Biochemist: An aspartate sits on a strand of our target, in a site otherwise rich in nonpolar side chains. The protein is dTTP/UTP pyrophosphatase-like isoform X2 from Montipora, possibly just one domain of it.

Target sequence: MFWKIPSKRPWKWQEELIESRYTPAEHIVCGTSPLGAPEEKKEHLIIGADTVVVLNDKILEKPKDKDNAFEMLQSLSGKNHKVFSGVTLVQGDLSKAGEDSNIVQFYEETLVSFGHLTDDVIHGYIKTGEPMDKAGSYGIQGIGGTLVKSIQGDYFNVMGFPLYHFCLQIRKLFESKTSLYK

Starting nanobody: EVQLQASGGGFVQPGGSLRLSCAASGYTFSIFPIGWFRQAPGKEREFVSAIFSPIPSITYYADSVKGRFTISRDNSKNTVYLQMNSLRAEDTATYYCAPALRLRGVFSPADYGYWGQGTQVTVSS

Here is the predicted structure of the unmutated complex.
Amino acid sequence: MFWKIPSKRPWKWQEELIESRYTPAEHIVCGTSPLGAPEEKKEHLIIGADTVVVLNDKILEKPKDKDNAFEMLQSLSGKNHKVFSGVTLVQGDLSKAGEDSNIVQFYEETLVSFGHLTDDVIHGYIKTGEPMDKAGSYGIQGIGGTLVKSIQGDYFNVMGFPLYHFCLQIRKLFESKTSLYK
Amino acid sequence: EVQLQASGGGFVQPGGSLRLSCAASGYTFSIFPIGWFRQAPGKEREFVSAIFSPIPSITYYADSVKGRFTISRDNSKNTVYLQMNSLRAEDTATYYCAPALRLRGVFSPADYGYWGQGTQVTVSS
Repeated sequence: MFWKIPSKRPWKWQEELIESRYTPAEHIVCGTSPLGAPEEKKEHLIIGADTVVVLNDKILEKPKDKDNAFEMLQSLSGKNHKVFSGVTLVQGDLSKAGEDSNIVQFYEETLVSFGHLTDDVIHGYIKTGEPMDKAGSYGIQGIGGTLVKSIQGDYFNVMGFPLYHFCLQIRKLFESKTSLYK
Repeated sequence: EVQLQASGGGFVQPGGSLRLSCAASGYTFSIFPIGWFRQAPGKEREFVSAIFSPIPSITYYADSVKGRFTISRDNSKNTVYLQMNSLRAEDTATYYCAPALRLRGVFSPADYGYWGQGTQVTVSS
């Protein structure tokens, strides 16, 4: 399934939801689907997603500086933490300002276990610059993947988007609309 | 659509207390923060407090209410509470609860949807 996400919307919060995600989503593939003509131009689908890293009841933000990144990575060393992503889907005619819109929200949770991190490993990782723009001061997709001992749950959720769960919700949404044409 | 129902408002003297309730359906009350907002006549709706659903100990307060108001959640009742202590005349407003549309930075009415009817709180000597 391929989706083109509109860049313009009548509601500010919808634009902020899309813009708050640092993932280009011009095309989304959800596995095999019995899709008809993909560009009916009748409705738009707006996708907003947000991801947080949580350790011991605290949300870990992007590090303020390298010292903060060090403290954050040291706190994650040898421990389990959780990554949550929340997704909001808005389906409807954007010209109607929310009237007749169908809104679906869902989330994904992944448990992430860090190995033991020595100070030398932490300093070396910070020197790459990779931690500085990431919640929790690490990215599993890049060099930070070497810090992760294991995960329980969706890998793509830790990257920042719960891809499999999203595809399930997309199929469910379109199967519901198909059934309306009986 | 999905709406949260606020209740528990009333009349109270300055220095008094009230407890507001925000009831929601179970599974639609998922991971997104639940926030309290208030609106006095002729003013814009303003942020009061929010609670992060997965971890209720993560809470946020407007500076004007910090230390006087406490937000909490009872998962068994799918209800969010706002305990308001040391009430002042300037706390008089209609109070609304709503689910956020994202997980972070949810301090503006624009970050929230599914507004329902509010509950009136009047603090008057």

Both are numbered sequentially, with no antibody scheme. How do they meet?

Structural biologist: The nanobody's CDR3 makes backbone hydrogen bonds to that aspartate, D50, and to target T88 and Q105. CDR1 rests around target F84 and G86, while CDR2 reaches target V54, D57 and I59. All structures and binding effects here are computed estimates that experiments would have to confirm.

Biochemist: What does F32I/A110G do to the nanobody?

Structural biologist: It underperforms in silico. F32 in CDR1 lies against target G86, V87 and Q105, whereas A110 in CDR3 has no lasting contact. The mutant cannot be placed reliably. A flat ring may cover the surface at a glycine better than a branched chain does, but the two mutations are not separated.

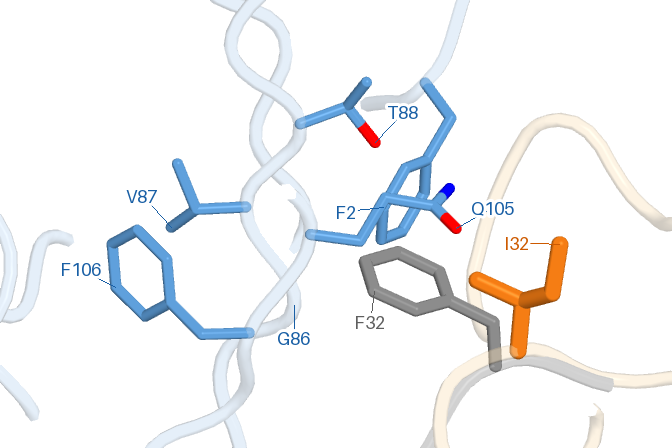
F32I near target G86, V87 and Q105, with the old side chain gray, the new one orange and target residues blue. Throughout, dashed lines are the polar contacts of just the one model drawn; only those that persist from model to model count as bonds in the text.

Biochemist: And I58P, in CDR2?

Structural biologist: This design badly underperforms the start in silico. I58 leans on target D57 and I59, and with proline there is no dependable binding mode. Proline probably shortens the side chain's reach while constraining the backbone.

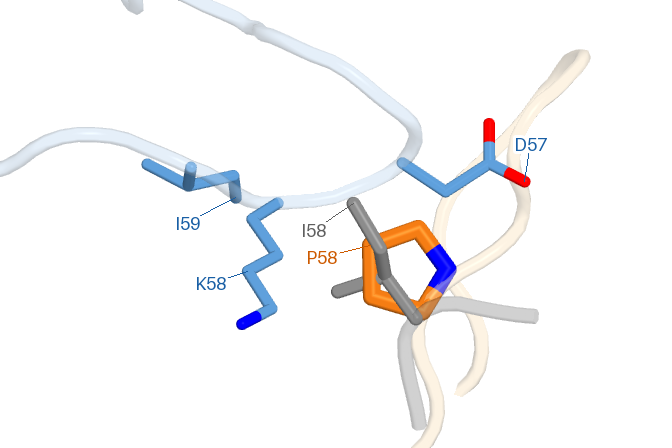
I58P overlaid on the earlier pose, beside target D57, K58 and I59.

Biochemist: How about I55R in the same loop?

Structural biologist: It underperforms by a wide margin in silico. I55 touches target V54 and D57. Arginine might seem a natural partner for that aspartate, but no convincing complex emerges, so a nearby opposite charge appears insufficient.

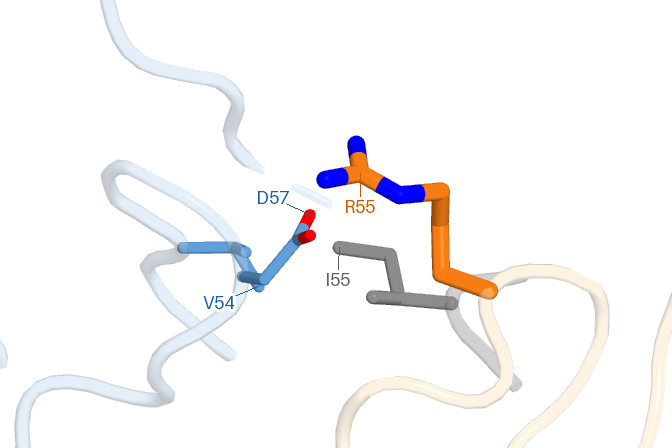
I55R overlaid on the earlier pose, near target V54 and D57.

Biochemist: What happens with L103N in CDR3?

Structural biologist: In silico, it underperforms severely. L103 hydrogen-bonds through its backbone to target D50 and nestles against D50, V52, S85 and G86. With asparagine the placement becomes uncertain. The sizes are similar, so I suspect the cost lies in burying a polar amide where leucine offers hydrocarbon.

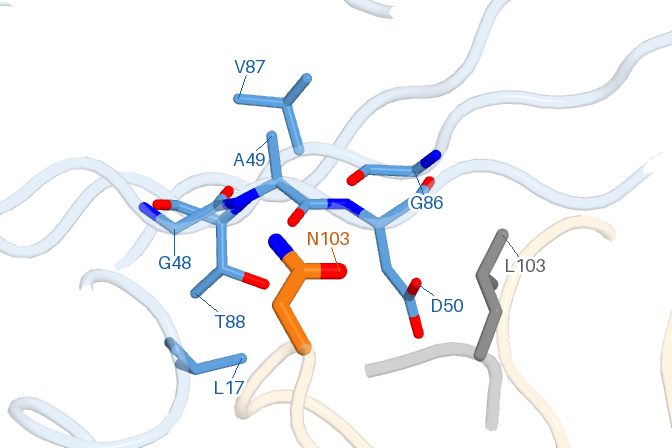
L103N overlaid on the earlier pose, with target D50, G86, V87 and T88.

Biochemist: What about I55P?

Structural biologist: That heavily underperforms in silico. Isoleucine's contacts with target V54 and D57 give way to an unresolved interface. The mutation puts three prolines in a row, between the nanobody's P54 and P56, which may restrict the loop too much.

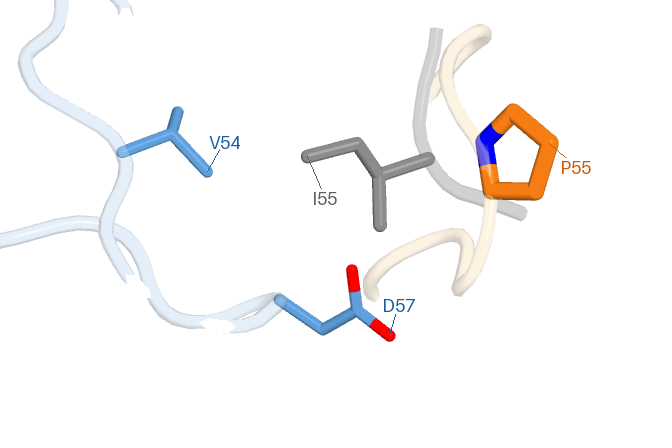
I55P overlaid on the earlier pose, next to target V54 and D57.

Biochemist: And I55L?

Structural biologist: Leucine also greatly underperforms in silico. It has the same size and nonpolar character as the isoleucine touching target V54 and D57, yet the nanobody finds no reliable position. The contacts don't explain such sensitivity.

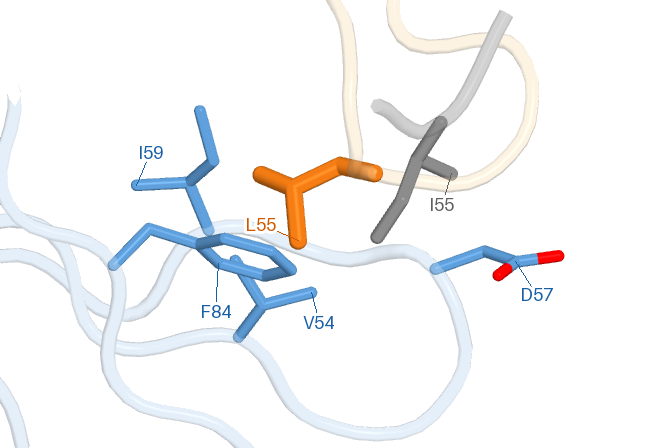
I55L overlaid on the earlier pose, among target V54, D57, I59 and F84.

Biochemist: How does L101P fare in CDR3?

Structural biologist: The design underperforms sharply in silico. The backbone of L101 hydrogen-bonds to target T88, and the mutant has no trustworthy pose. Proline lacks an amide hydrogen and limits backbone angles, either of which could disrupt pairing with a strand.

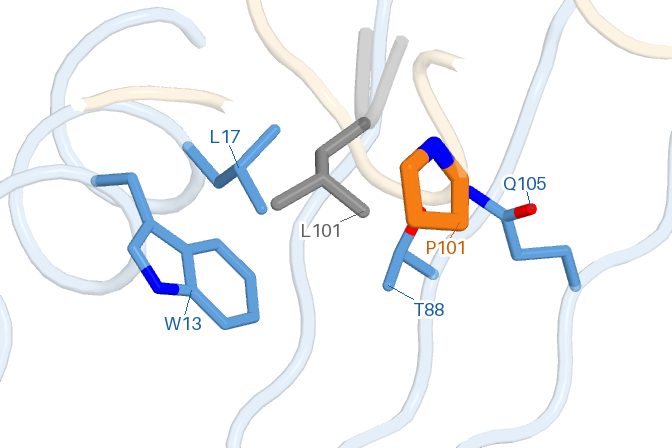
L101P overlaid on the earlier pose, near target W13, L17, T88 and Q105.

Biochemist: What does Y114R do, further along CDR3?

Structural biologist: It outperforms the start in silico and becomes the running best. Tyrosine rests on target I103, and so does arginine, whose long stem can lie on a nonpolar group while its charged tip stays in water. With the same partner before and after, the reason for the gain is unclear.

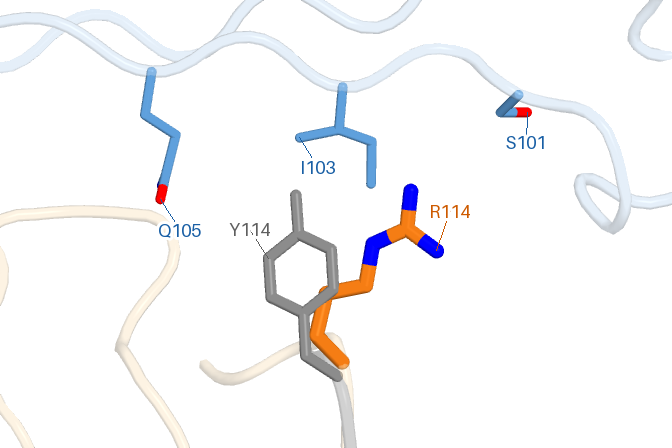
Y114R beside target S101, I103 and Q105.

Biochemist: With R114 in place, what about I31R/Y112F?

Structural biologist: The pair drastically underperforms the running best in silico. I31 in CDR1 sits against target F84 and Y107, while Y112 in CDR3 has no consistent partner. The mutant lacks a credible pose. Replacing a compact nonpolar group with a long charged one at this aromatic patch is a plausible cause, though Y112F could contribute.

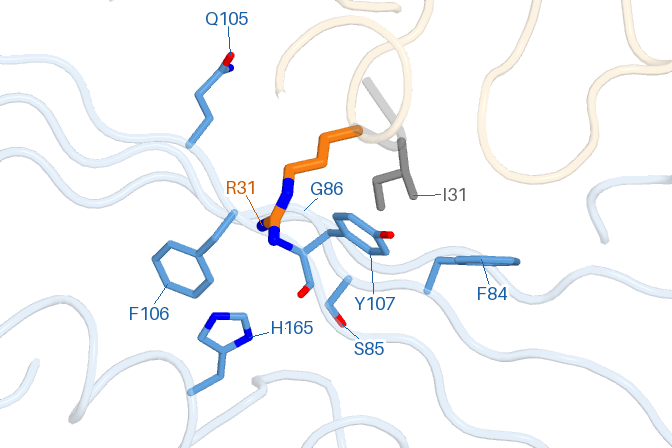
I31R overlaid on the earlier pose, with target F84, Q105, F106 and Y107.

Biochemist: And L103R?

Structural biologist: Arginine underperforms steeply in silico. In the running best, L103 bonds through its backbone to target D50 and contacts D50, V52, F84, S85 and G86. No clear binding mode survives the mutation. As with asparagine, the likely problem is a polar group in a mostly nonpolar niche, despite the neighboring aspartate.

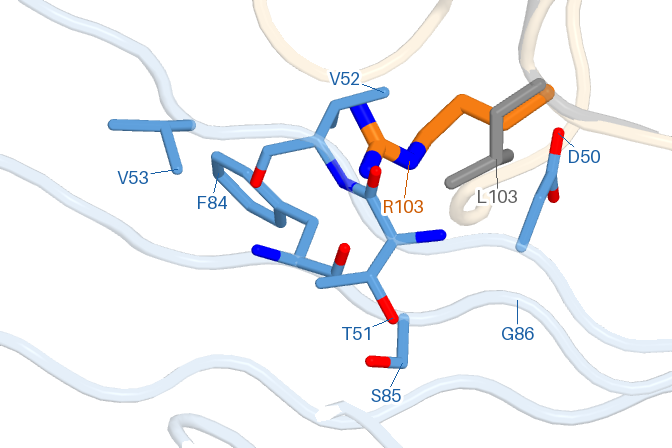
L103R overlaid on the earlier pose, amid target D50, V52, F84, S85 and G86.

Biochemist: What comes of F29S/R104H?

Structural biologist: Together they outperform the running best in silico, and both are carried forward. Position 29 in CDR1 makes no persistent contact either way. R104 in CDR3 has a backbone hydrogen bond to target D50, a contact with V52 and a salt bridge to E61. Histidine keeps the first two, trades the salt bridge for a hydrogen bond, and fits against target I59 and E61.

The pose shifts, bringing the nanobody's F52 onto target V52. A compact polar ring may suit this mixed surface, but neither mutation can be credited alone.

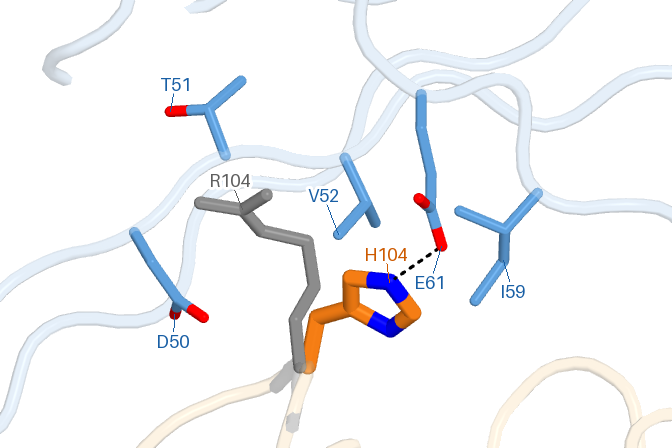
R104H with target D50, V52, I59 and E61.

Biochemist: On that background, how does F32G/S57P do?

Structural biologist: It underperforms by a long way in silico. F32 covers target G86, V87, Q105 and F106, whereas glycine only grazes Y107. The nanobody's S57 hydrogen-bonds to target D57, which proline hardly reaches. The nanobody moves: its I58 picks up target V54, but its F52 leaves target V52 and its I55 leaves target V54 and D57. Losing either the ring or the hydroxyl could be responsible.

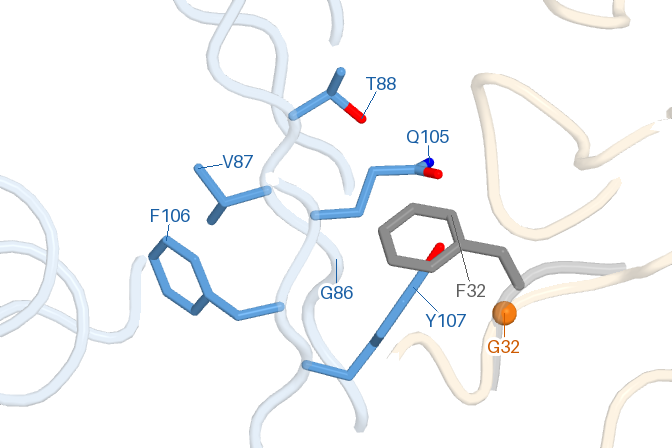
F32G near target G86, V87, Q105, F106 and Y107.

Biochemist: What about L103F?

Structural biologist: It roughly ties in silico, so the running best keeps leucine. Phenylalanine preserves the backbone bond to target D50 and the contacts with V52, F84, S85 and G86, exchanging packing on D50 for Y107. The nanobody's R114 also gains a hydrogen bond to the backbone of target S101. Set beside asparagine and arginine, this suggests that nonpolar character matters more here than exact shape.

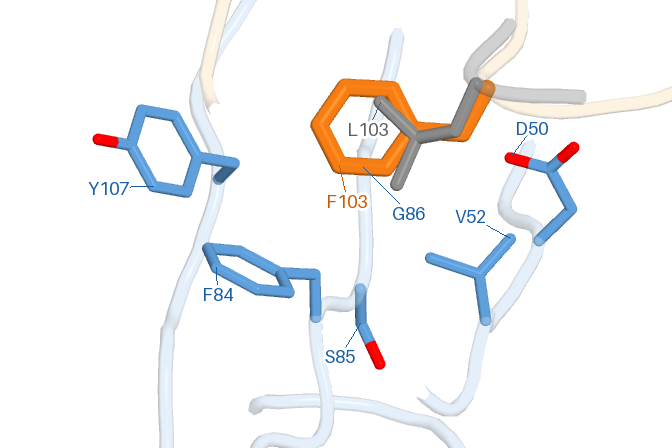
L103F among target D50, V52, F84, S85, G86 and Y107.

Biochemist: And S30G in CDR1?

Structural biologist: In silico it performs about level with the running best and is not retained. Neither serine nor glycine holds a contact with the target, which fits the indifference. The bond from R114 to target S101 appears here too, again without a clear benefit.

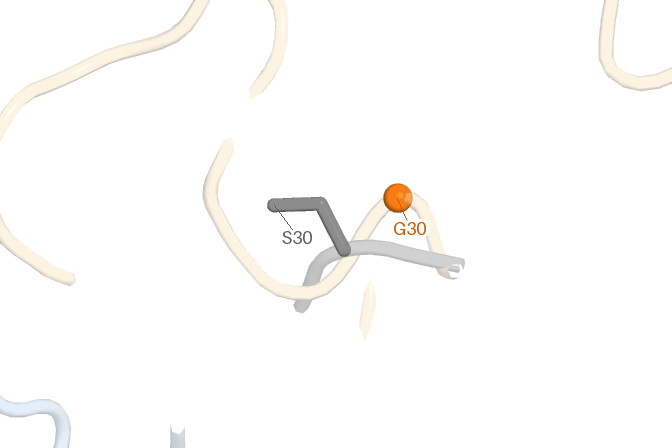
S30G with the old binder laid onto the new pose and no target residue close enough to draw.

Biochemist: What does F32I/I58Y give?

Structural biologist: A design that strongly underperforms in silico. F32 lies across target G86, V87, Q105 and F106, and I58 meets target D57 and I59. With both replaced, the complex is poorly defined. Every design that removes F32 does worse, which hints that its ring matters, but each carries a second mutation, here a bulky tyrosine that may crowd CDR2.

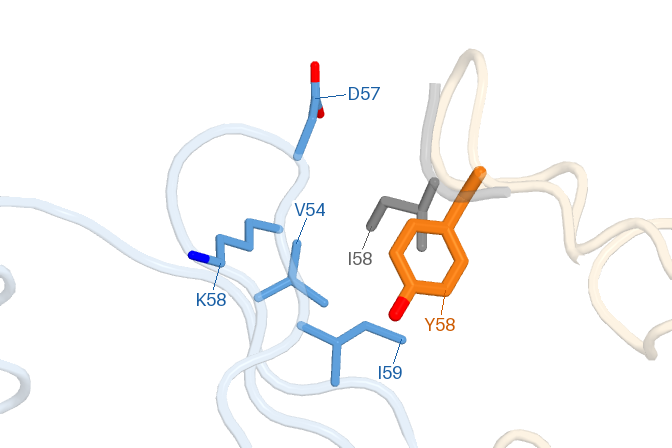
I58Y beside target V54, D57, K58 and I59.

Biochemist: How about R114M?

Structural biologist: Methionine essentially matches the running best in silico, and arginine stays. In this background R114 has no stable contact, while methionine settles on target I103. That added nonpolar contact brings no evident gain, and the positive charge appears dispensable.

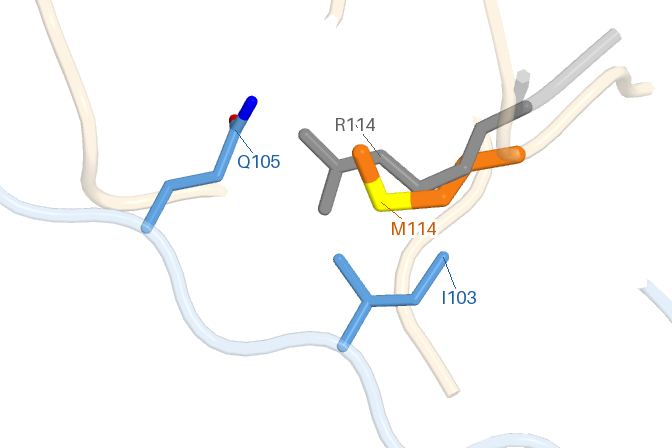
R114M next to target I103 and Q105.

Biochemist: And I55Q?

Structural biologist: Glutamine outperforms the running best in silico and is kept. I55 contacts target V54, D57 and F84, whereas Q55 merely brushes K82. The pose shifts so that the nanobody's P54 meets target V54 and its P56 meets target N56 and D57, while its S57 loses the hydrogen bond to target D57.

The gain may come from the flanking prolines taking over the packing. Arginine, proline and leucine at 55 are modelled only on the starting nanobody, so the background may matter as much as the side chain.

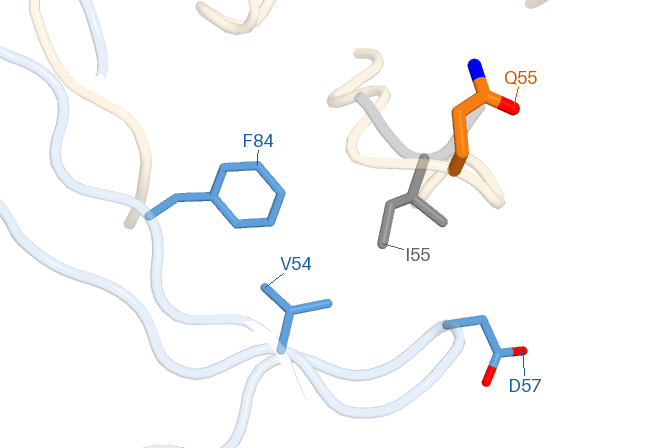
I55Q near target V54, D57 and F84.

Biochemist: Which design comes out on top?

Structural biologist: The one carrying F29S/I55Q/R104H/Y114R. It far outperforms the start in silico, with a confidently predicted interface.

Its sequence: EVQLQASGGGFVQPGGSLRLSCAASGYTSSIFPIGWFRQAPGKEREFVSAIFSPQPSITYYADSVKGRFTISRDNSKNTVYLQMNSLRAEDTATYYCAPALRLHGVFSPADYGRWGQGTQVTVSS

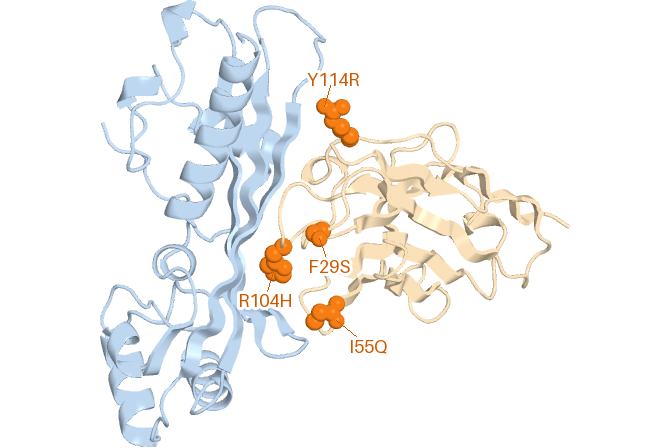
The final complex, with the target pale blue, the nanobody pale orange and side chains that differ from the start as orange spheres.

Biochemist: So what does this target want from a binder?

Structural biologist: The predictions favor a CDR3 held by its backbone, with A100 bonded to target Q105, L101 to T88, and L103 and H104 to D50. Position 103 needs a sizable nonpolar side chain, leucine or phenylalanine, against target V52, F84 and G86. Histidine at 104, which arrives with F29S, suits target I59 and E61. At 114, near target I103, arginine and methionine do about equally well.

In CDR1, the models favor keeping I31 on target F84 and Y107 and the F32 ring over target G86, although that evidence comes from paired mutations. In CDR2, the nanobody's F52, P54, P56 and I58 cover the target from V52 to I59, with glutamine at 55 almost out of contact.

The predictions argue against asparagine or arginine at 103, proline at 55, 58 or 101, and arginine or leucine at 55, at least in the starting loop. Placing arginine near either target aspartate, D50 or D57, is no shortcut to better predicted binding.